# Shaping a nanobody against a MarR family regulator

Our target is a MarR family winged helix-turn-helix transcriptional regulator from Sporosarcina.

Target sequence: MSNNSTKNVLDLMRVHYTALRSLAEQLWGDEKDIPITISEWYILSSIQDGNDTITKICSKYDMSRQAAHKFIKGLEGKGIVSSTLSTERKGKKVISLTELGIDCYTETVVLKNKIDLQISERLGKDNFQRLIDLLDREWI

Starting nanobody, numbered sequentially along the chain: EVQLVESGGGLVQAGESLRLSCAASGSEFPIEVYGWYRQPPGKQREGVAAIFSDGSAIYAESVKGRFAISKANAKNTVYLQMNSLRPEDTAVYYCKVIEGVDYYWGQGTQVTVSS

Modelled complex:
């Protein structure tokens, strides 16, 4: 058996992100009838953090304005967000969570905790905490 | 197991204020999210506001600017200050908390706003 490939952080992060994204969307489908993707989770998170315009969302998540508009329209169609024109900001479109949107966003907290628990059970609690500590540090 | 006790509901006139509180007991881990939900007559339960461990809060558009959520960590208690109440705010208000991977619900407190 000749396996000379070197594992590196870039490749490992891509593999794990792909797996975690799939798990997150599976867990969501198990709990909610309304489908939302992990990209839409990040849009809800952005709104919670105060990034409530298309420009801010695009900046935060490195997505095109066209993609952000599509996600927002989808979420509006599901009743999860609403858009209004801000009188304070000269008619800029501001996006906010609806009552359903709050429920959806708080569900993502539980589902992220379930993912963490699954990883912790696999790696062991001490190793998982070490992983979180290392990921939370500045690398670059 | 976390147990939740809501209080502060009642009957008020439109334009008045109420303050709801919810005390959590039996928690083994820090509570990550406190939330207020409401169930209007004949409708499904819907989210109103949530406050996170870092103190940040979110609000439904229908209550933004009128309601304020806050918490007292030392008491494991969440509050909902409800100002400028409208008849549309009439509902049973429920406290919800997230501890780890579990949700816990209170039994609810009635808020009735007469015109």
């Amino acid at each position: 058996m000749s396996n000379n490939s070197t594992k590196n952080v870039l490749d490992l992060m891509r593999v794990h992100y792909t797996a975690l994204r799939s798990l997150a969307e599976q867990l969501w489908g198990d709990e909610k009838d309304i489908p939302i993707t992990i990209s839409e989770w990040y849009i809800l998170s952005s709104i919670q953090d105060g990034n409530d315009t298309i420009t801010k969302i695009c900046s935060k998540y490195d997505m095109s304005r066209q993609a952000a508009h599509k996600f927002i329209k989808g979420l509006e169609g599901k009743g999860i967000v609403s858009s209004t024109l801000s009188t304070e900001r000269k008619g800029k479109k501001v996006i906010s969570l609806t009552e359903l949107g709050i429920d959806c966003y708080t569900e993502t907290v539980v589902l992220k905790n379930k993912i963490d628990l699954q990883i912790s059970e696999r790696l062991g609690k001490d190793n998982f905490q070490r992983l979180i500590d290392l990921l939370d540090r500045e690398w670059i | 197991e976390v147990q939740l006790v809501e209080s502060g509901g009642g009957l008020v006139q439109a334009g008045e204020s109420l303050r709801l509180s919810c005390a959590a007991s039996g928690s083994e881990f820090p509570i990550e999210v406190y939330g207020w939900y409401r169930q209007p007559p004949g409708k499904q339960r819907e989210g109103v506001a949530a406050i996170f461990s870092d103190g940040s809060a979110i609000y439904a558009e229908s209550v933004k600017g009128r309601f304020a959520i806050s918490k007292a960590n030392a008491k494991n208690t969440v509050y909902l200050q409800m100002n400028s109440l409208r008849p549309e705010d009439t509902a049973v208000y429920y406290c919800k908390v997230i501890e780890g991977v579990d949700y816990y619900w209170g039994q609810g407190t009635q808020v009735t706003v007469s015109s």

The structures and binding effects we discuss are computed rather than measured, and may be mistaken.

## 1. Position 96

Bearing arginine in place of Lys96, in CDR3, the binder is predicted to bind more strongly. The lysine only grazes the target's Asp103 and Thr106, whereas arginine hydrogen-bonds to Thr106, plausibly helped by its longer reach. We carry this substitution forward.

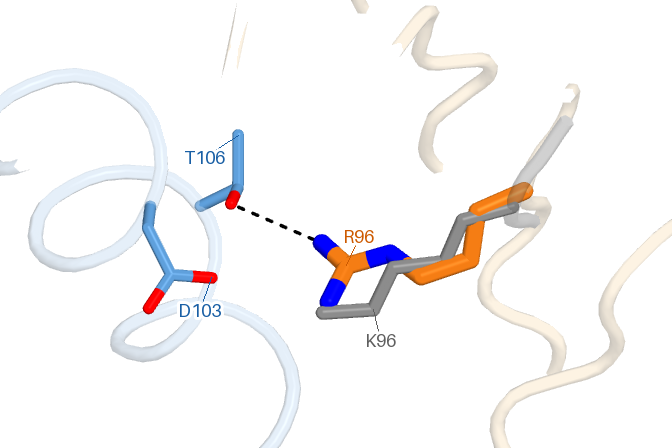
Arginine in place of Lys96 near the target's Asp103 and Thr106, with the old side chain gray, the new one orange and target residues blue. Here and below, any dashes link polar atoms that lie close in one sampled model; only those that persist from model to model count as bonds in the text.

## 2. Position 58

Here we examine histidine in place of Ile58, in CDR2. Predicted binding is greatly diminished. The isoleucine nestles among the target's Gln48, Leu97, Ile102 and Tyr105, and with histidine no reliable complex emerges. A polar ring probably suits this largely hydrophobic patch poorly, so isoleucine stays.

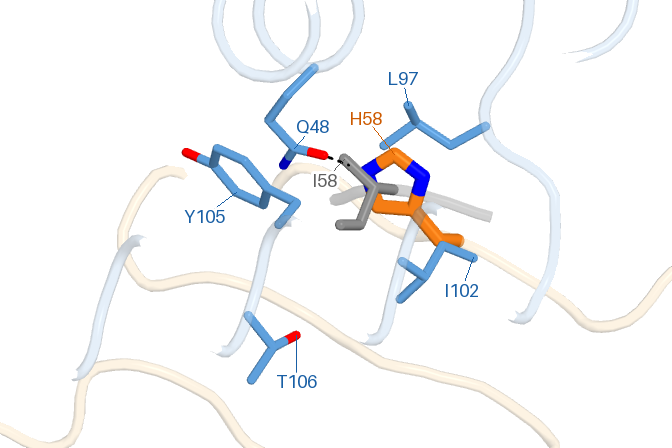
Histidine in place of Ile58, with the target's Gln48, Leu97, Ile102, Tyr105 and Thr106.

## 3. Positions 32 and 52

Threonine in place of Glu32, together with aspartate in place of Phe52: a far worse binder, by prediction. In CDR1, the glutamate hydrogen-bonds to the target's Asn113, while in CDR2 the phenylalanine rests against the target's Tyr105. The mutant has no dependable pose. Either substitution could be responsible, and we keep neither.

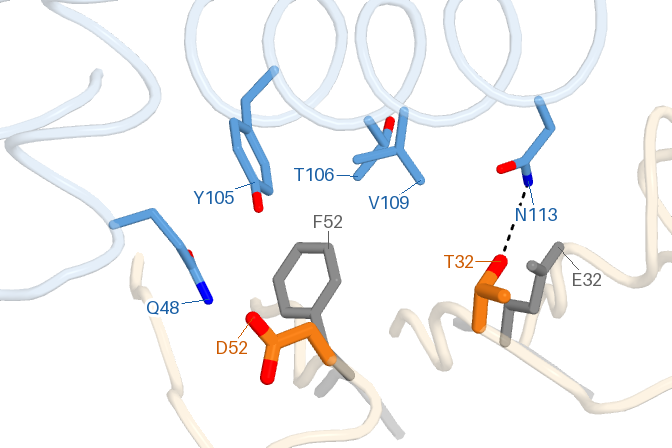
Threonine in place of Glu32 and aspartate in place of Phe52, with the target's Gln48, Tyr105, Thr106, Val109 and Asn113.

## 4. Position 33

The mutant with phenylalanine in place of Val33 should bind far less avidly than the best design so far. This CDR1 valine meets the target's Val109, and with the ring present, the binder cannot be placed with confidence. Both side chains are hydrophobic, so I suspect size or shape is the problem. Valine stays.

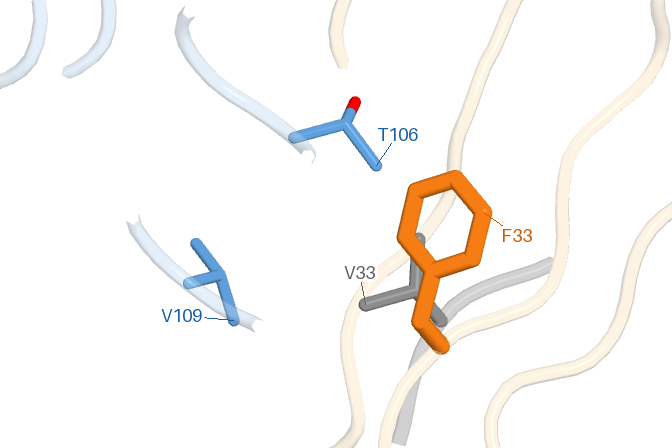
Phenylalanine in place of Val33, with the target's Thr106 and Val109.

## 5. Positions 59 and 101

With lysine in place of Tyr59 and proline in place of Val101, the binder is expected to bind less strongly. CDR2 position 59 only skims the target's Leu97 and Ile102 either way. In CDR3, proline keeps valine's contacts with the target's Asn113 and Lys114 and adds Leu117.

But look elsewhere: the binder's Val33 loses the target's Val109, and its Ile58 loses Leu97. Those losses may outweigh the gain, though we cannot assign them to one substitution. We drop both.

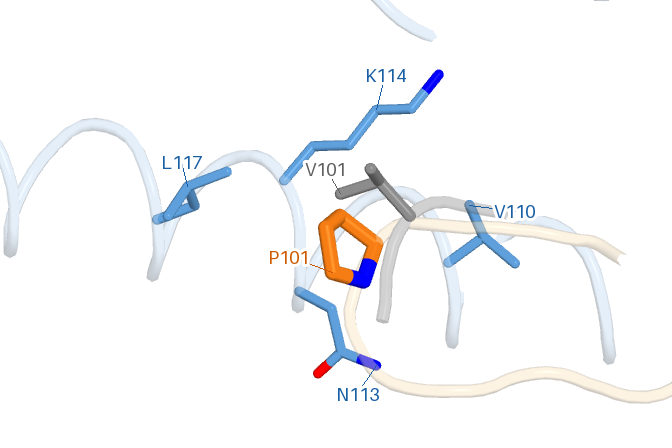
Proline in place of Val101, with the target's Val110, Asn113, Lys114 and Leu117.

## 6. Positions 56 and 96

Now consider valine in place of Ser56, in CDR2, along with leucine in place of Arg96. Computed binding falls sharply. The serine hydrogen-bonds to the target's Gln48 and the arginine to its Thr106. Neither new side chain can make such a bond, and no credible pose remains. This round cannot tell us which loss matters, and we discard the pair.

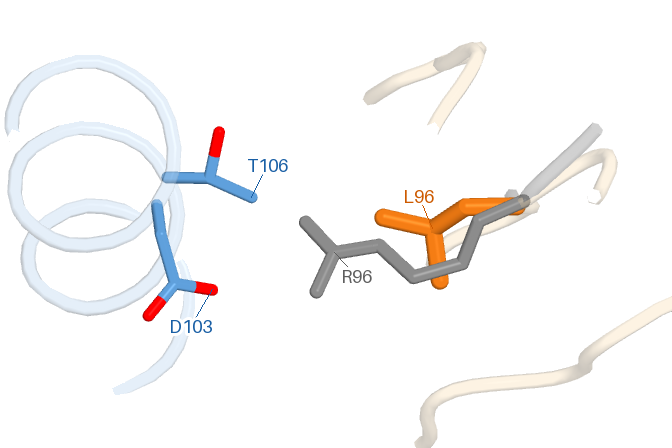
Leucine in place of Arg96, with the target's Asp103 and Thr106.

## 7. Position 103

Histidine in place of Tyr103, in CDR3: a much worse predicted binder. The tyrosine does two jobs, hydrogen-bonding to the target's Glu107 and lying against its Val110. With histidine, the binder's placement becomes uncertain, perhaps because the shorter side chain cannot serve both partners. We keep tyrosine.

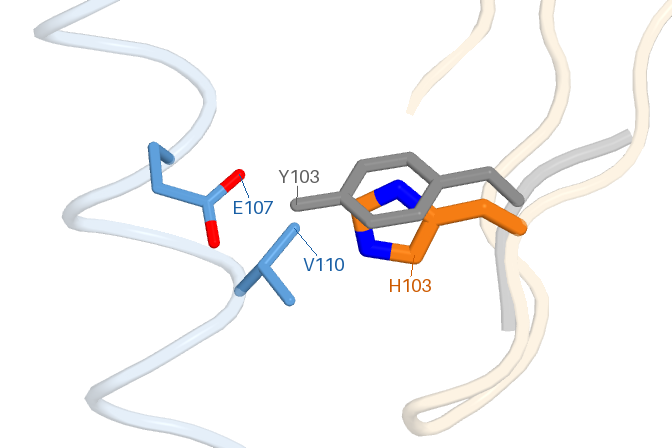
Histidine in place of Tyr103, with the target's Glu107 and Val110.

## 8. Positions 57 and 103

The mutant with threonine in place of Ala57 and aspartate in place of Tyr103 should bind far less avidly. The CDR2 alanine has no lasting contact with the target, whereas the tyrosine engages the target's Glu107 and Val110. No trustworthy complex forms. A short, negative side chain beside Glu107 is the natural suspect, but threonine is not tested alone. Neither goes forward.

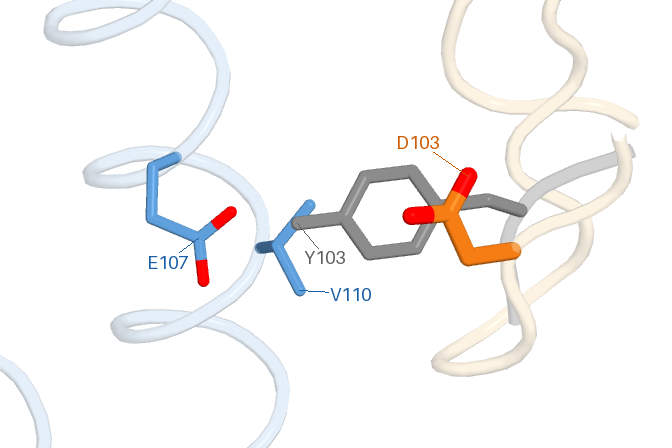
Aspartate in place of Tyr103, with the target's Glu107 and Val110.

## 9. Position 52

Bearing tryptophan in place of Phe52, the binder is predicted to bind more strongly. Phenylalanine leans on the target's Tyr105, and tryptophan extends that contact to Gln48 and Val109. The larger ring seems to cover this helical surface better, even though the binder's framework Tyr37 no longer sits against the target's Asp103. Tryptophan joins Arg96 in the best design so far.

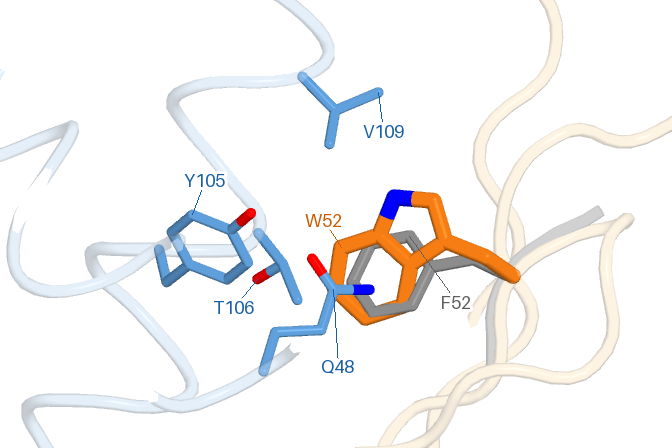
Tryptophan in place of Phe52, with the target's Gln48, Tyr105, Thr106 and Val109.

## 10. Position 98

Here we examine alanine in place of Ile98, in CDR3. Modelled binding is greatly diminished. Isoleucine fits against the target's Thr106, Val109 and Val110, while alanine scarcely reaches the valines.

Notice that polar contacts appear: the binder's Arg96 forms a salt bridge with the target's Glu107, and its Tyr103 hydrogen-bonds to the target backbone at Thr106 and Glu107. They apparently cannot replace the hydrophobic packing, so we retain isoleucine.

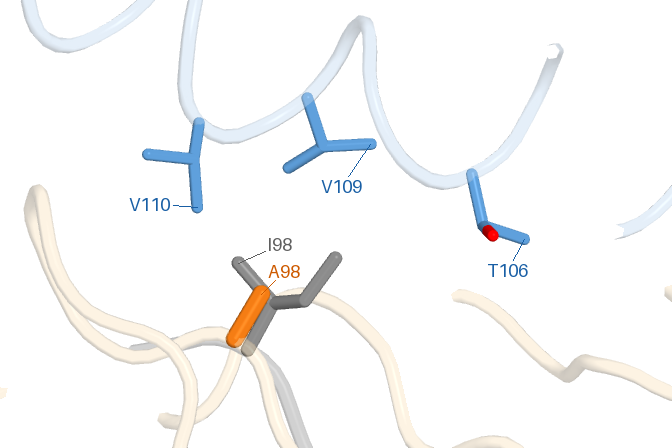
Alanine in place of Ile98, with the target's Thr106, Val109 and Val110.

## 11. Positions 32 and 103

Glutamine in place of Glu32, with arginine in place of Tyr103: a better binder, by prediction. Glutamine preserves glutamate's contact with the target's Val109 and its hydrogen bond to Asn113. Tyrosine, in this design, just rests on the target's Val110. Arginine keeps that contact and adds salt bridges to the target's Glu31 and Glu107, despite approaching the positive Lys114.

Elsewhere, the binder's Tyr37 regains contact with the target's Asp103, including a hydrogen bond, and its Trp52 reaches Thr106. The salt bridges are an appealing explanation, but the substitutions arrive together and share the credit. We adopt both.

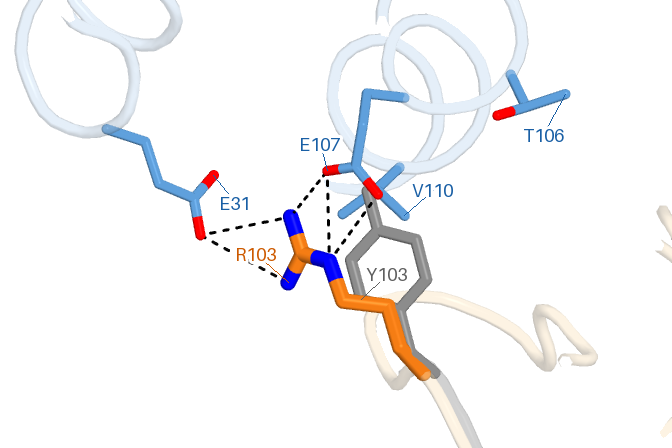
Arginine in place of Tyr103, with the target's Glu31, Thr106, Glu107 and Val110.

## 12. Position 103

The mutant with leucine in place of Arg103 should bind less avidly than the best design so far. Leucine still touches the target's Val110 but gives up the salt bridges to Glu31 and Glu107. This suggests that arginine's charged tip contributes beyond hydrophobic contact alone. Arginine stays.

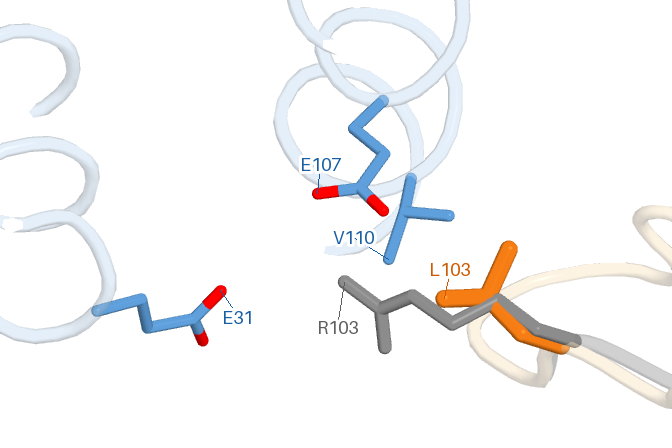
Leucine in place of Arg103, with the target's Glu31, Glu107 and Val110.

## 13. Position 100

With proline in place of Gly100, the binder is expected to bind far less strongly. This CDR3 glycine hydrogen-bonds through its backbone to the target's Asn113, and the mutant finds no convincing pose. Proline lacks a backbone amide hydrogen and restricts how a loop can bend, and either property could disrupt that bond. We keep glycine.

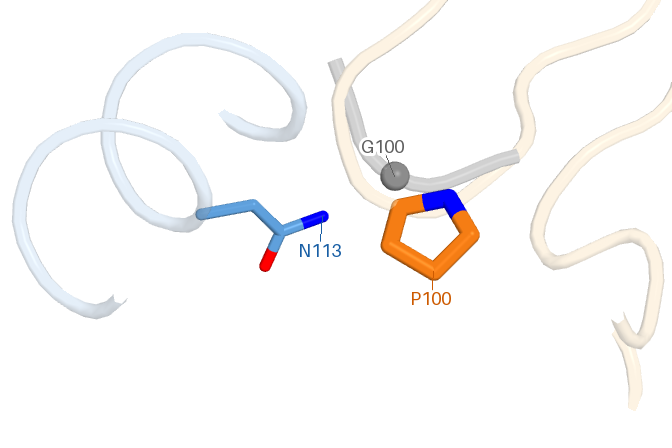
Proline in place of Gly100, with the target's Asn113.

## 14. Position 96

Now consider serine in place of Arg96. Predicted binding is diminished. By this point, arginine both hydrogen-bonds to the target's Thr106 and forms a salt bridge with its Glu107, while serine, probably too short, makes no lasting contact.

The effects spread. The binder's Arg38, Val101 and Arg103 gain contacts, but its Tyr37 loses the bond to the target's Asp103, its Trp52 leaves Thr106, and its Arg103 lets go of Glu31. We stay with arginine.

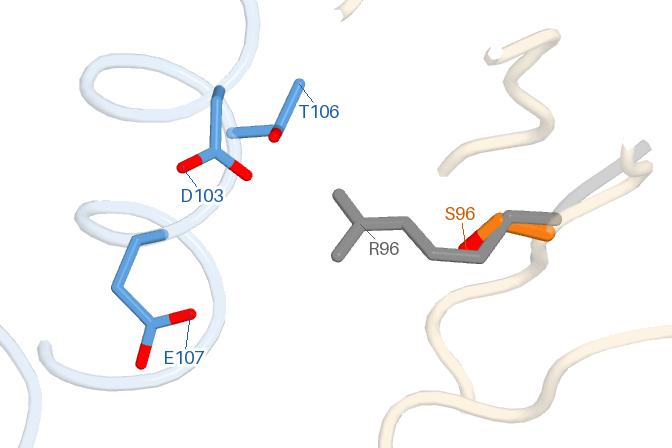
Serine in place of Arg96, with the target's Asp103, Thr106 and Glu107.

## 15. Position 52

Asparagine in place of Trp52: a far worse predicted binder. Tryptophan spans the target's Gln48, Tyr105, Thr106 and Val109, whereas asparagine merely brushes Gln48 and Tyr105. Some new contacts form elsewhere, but the binder's Gln32 loses the target's Val109 and its Ile58 loses Ile102. Taken with rounds 3 and 9, this points to a need for a broad aromatic surface. Tryptophan remains.

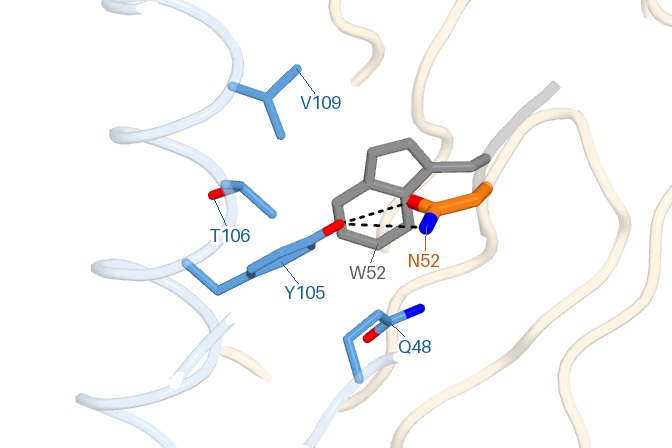
Asparagine in place of Trp52, with the target's Gln48, Tyr105, Thr106 and Val109.

## 16. Position 56

The mutant with glutamine in place of Ser56 should bind about as avidly as the best design so far. Serine's hydrogen bond to the target's Gln48 gives way to glancing contacts with Gln48 and Asp49, so that bond appears dispensable. With nothing gained, we keep serine.

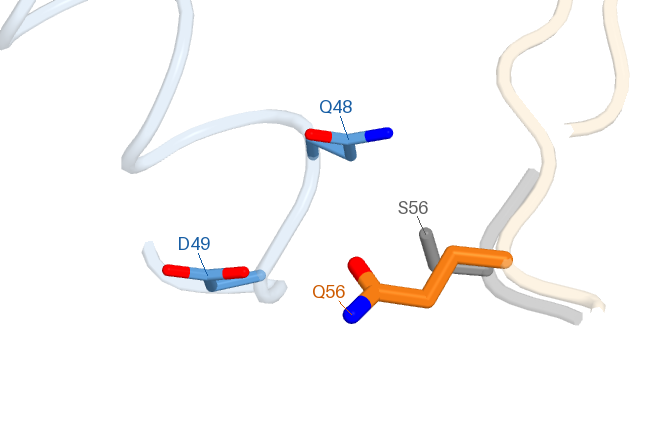
Glutamine in place of Ser56, with the target's Gln48 and Asp49.

## 17. Position 56

Bearing valine in place of Ser56, the binder is predicted to bind with essentially unchanged strength. Valine sits against the target's Gln48 instead of hydrogen-bonding to it. Think back to round 6: leucine at position 96 now looks the likelier cause of that collapse, although the surrounding design has since changed. Serine stays.

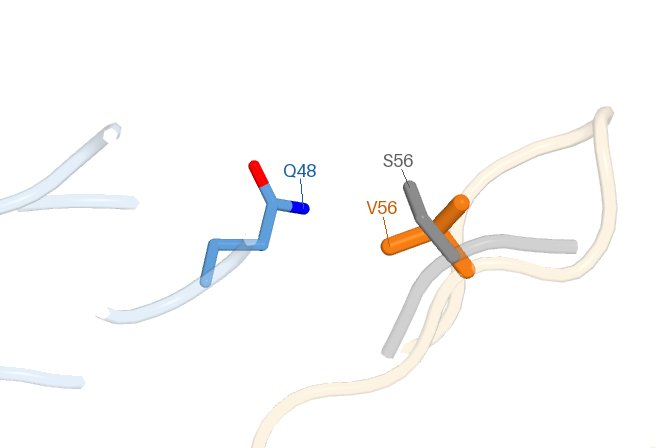
Valine in place of Ser56, with the target's Gln48.

## 18. Position 96

Here we examine lysine in place of Arg96. Computed binding is about the same. Lysine gives up the hydrogen bond to the target's Thr106 but forms salt bridges with both Asp103 and Glu107. In round 1 it hardly engages the target, so arginine's advantage seems to depend on the rest of the design. We retain arginine.

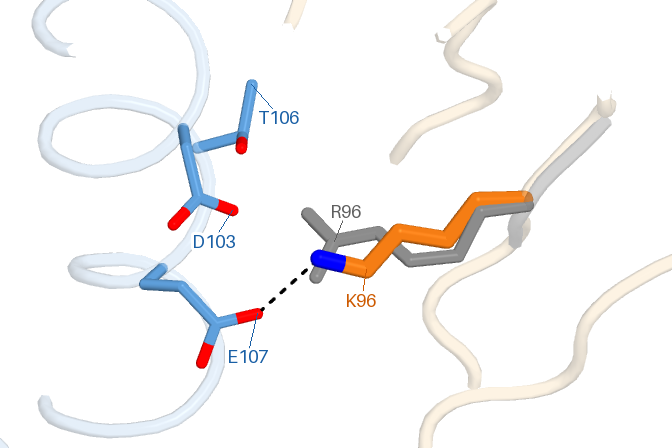
Lysine in place of Arg96, with the target's Asp103, Thr106 and Glu107.

## What this target wants

The best design overall comes from round 11 and carries Gln32, Trp52, Arg96 and Arg103. It is predicted to bind far better than the starting nanobody, with a confidently modelled interface.

Final sequence: EVQLVESGGGLVQAGESLRLSCAASGSEFPIQVYGWYRQPPGKQREGVAAIWSDGSAIYAESVKGRFAISKANAKNTVYLQMNSLRPEDTAVYYCRVIEGVDRYWGQGTQVTVSS

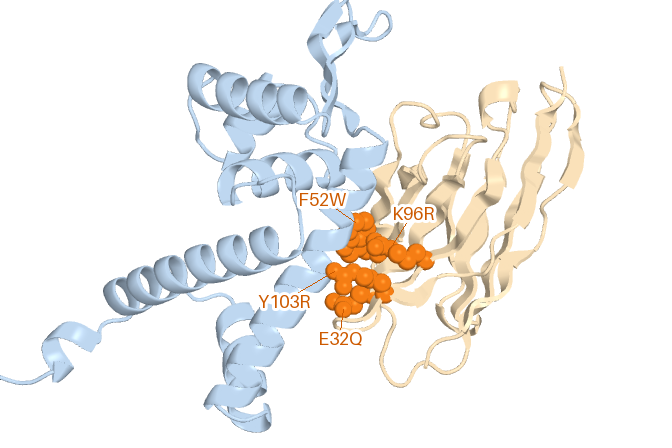
The final complex, with the target pale blue, the binder pale orange and side chains that differ from the start as orange spheres.

So what do the predictions favor? First, well-fitted hydrophobic cover for the target helix bearing Ile102, Tyr105, Val109 and Val110. On the binder, that means a large aromatic at 52, isoleucines at 58 and 98, and a compact valine at 33.

Second, they favor long, positive side chains facing the target's acidic residues: arginine or, in the final design, lysine at 96, and arginine at 103. The binder's Gln32 and the backbone of its Gly100 hydrogen-bond to the target's Asn113, while position 56 tolerates serine, glutamine or valine.

The framework contributes too, though these rounds never vary it. The binder's Tyr37 bonds to the target's Asp103 and Thr106, its Gly47 and Ser62 to Glu99, and its Glu61 to Ser82 and Leu97.

Finally, the predictions argue against small polar residues at 52, histidine at 58, a bulky ring at 33, trimming 98 and proline at 100. They also disfavor removing the charge at 96, and short or purely hydrophobic side chains at 103.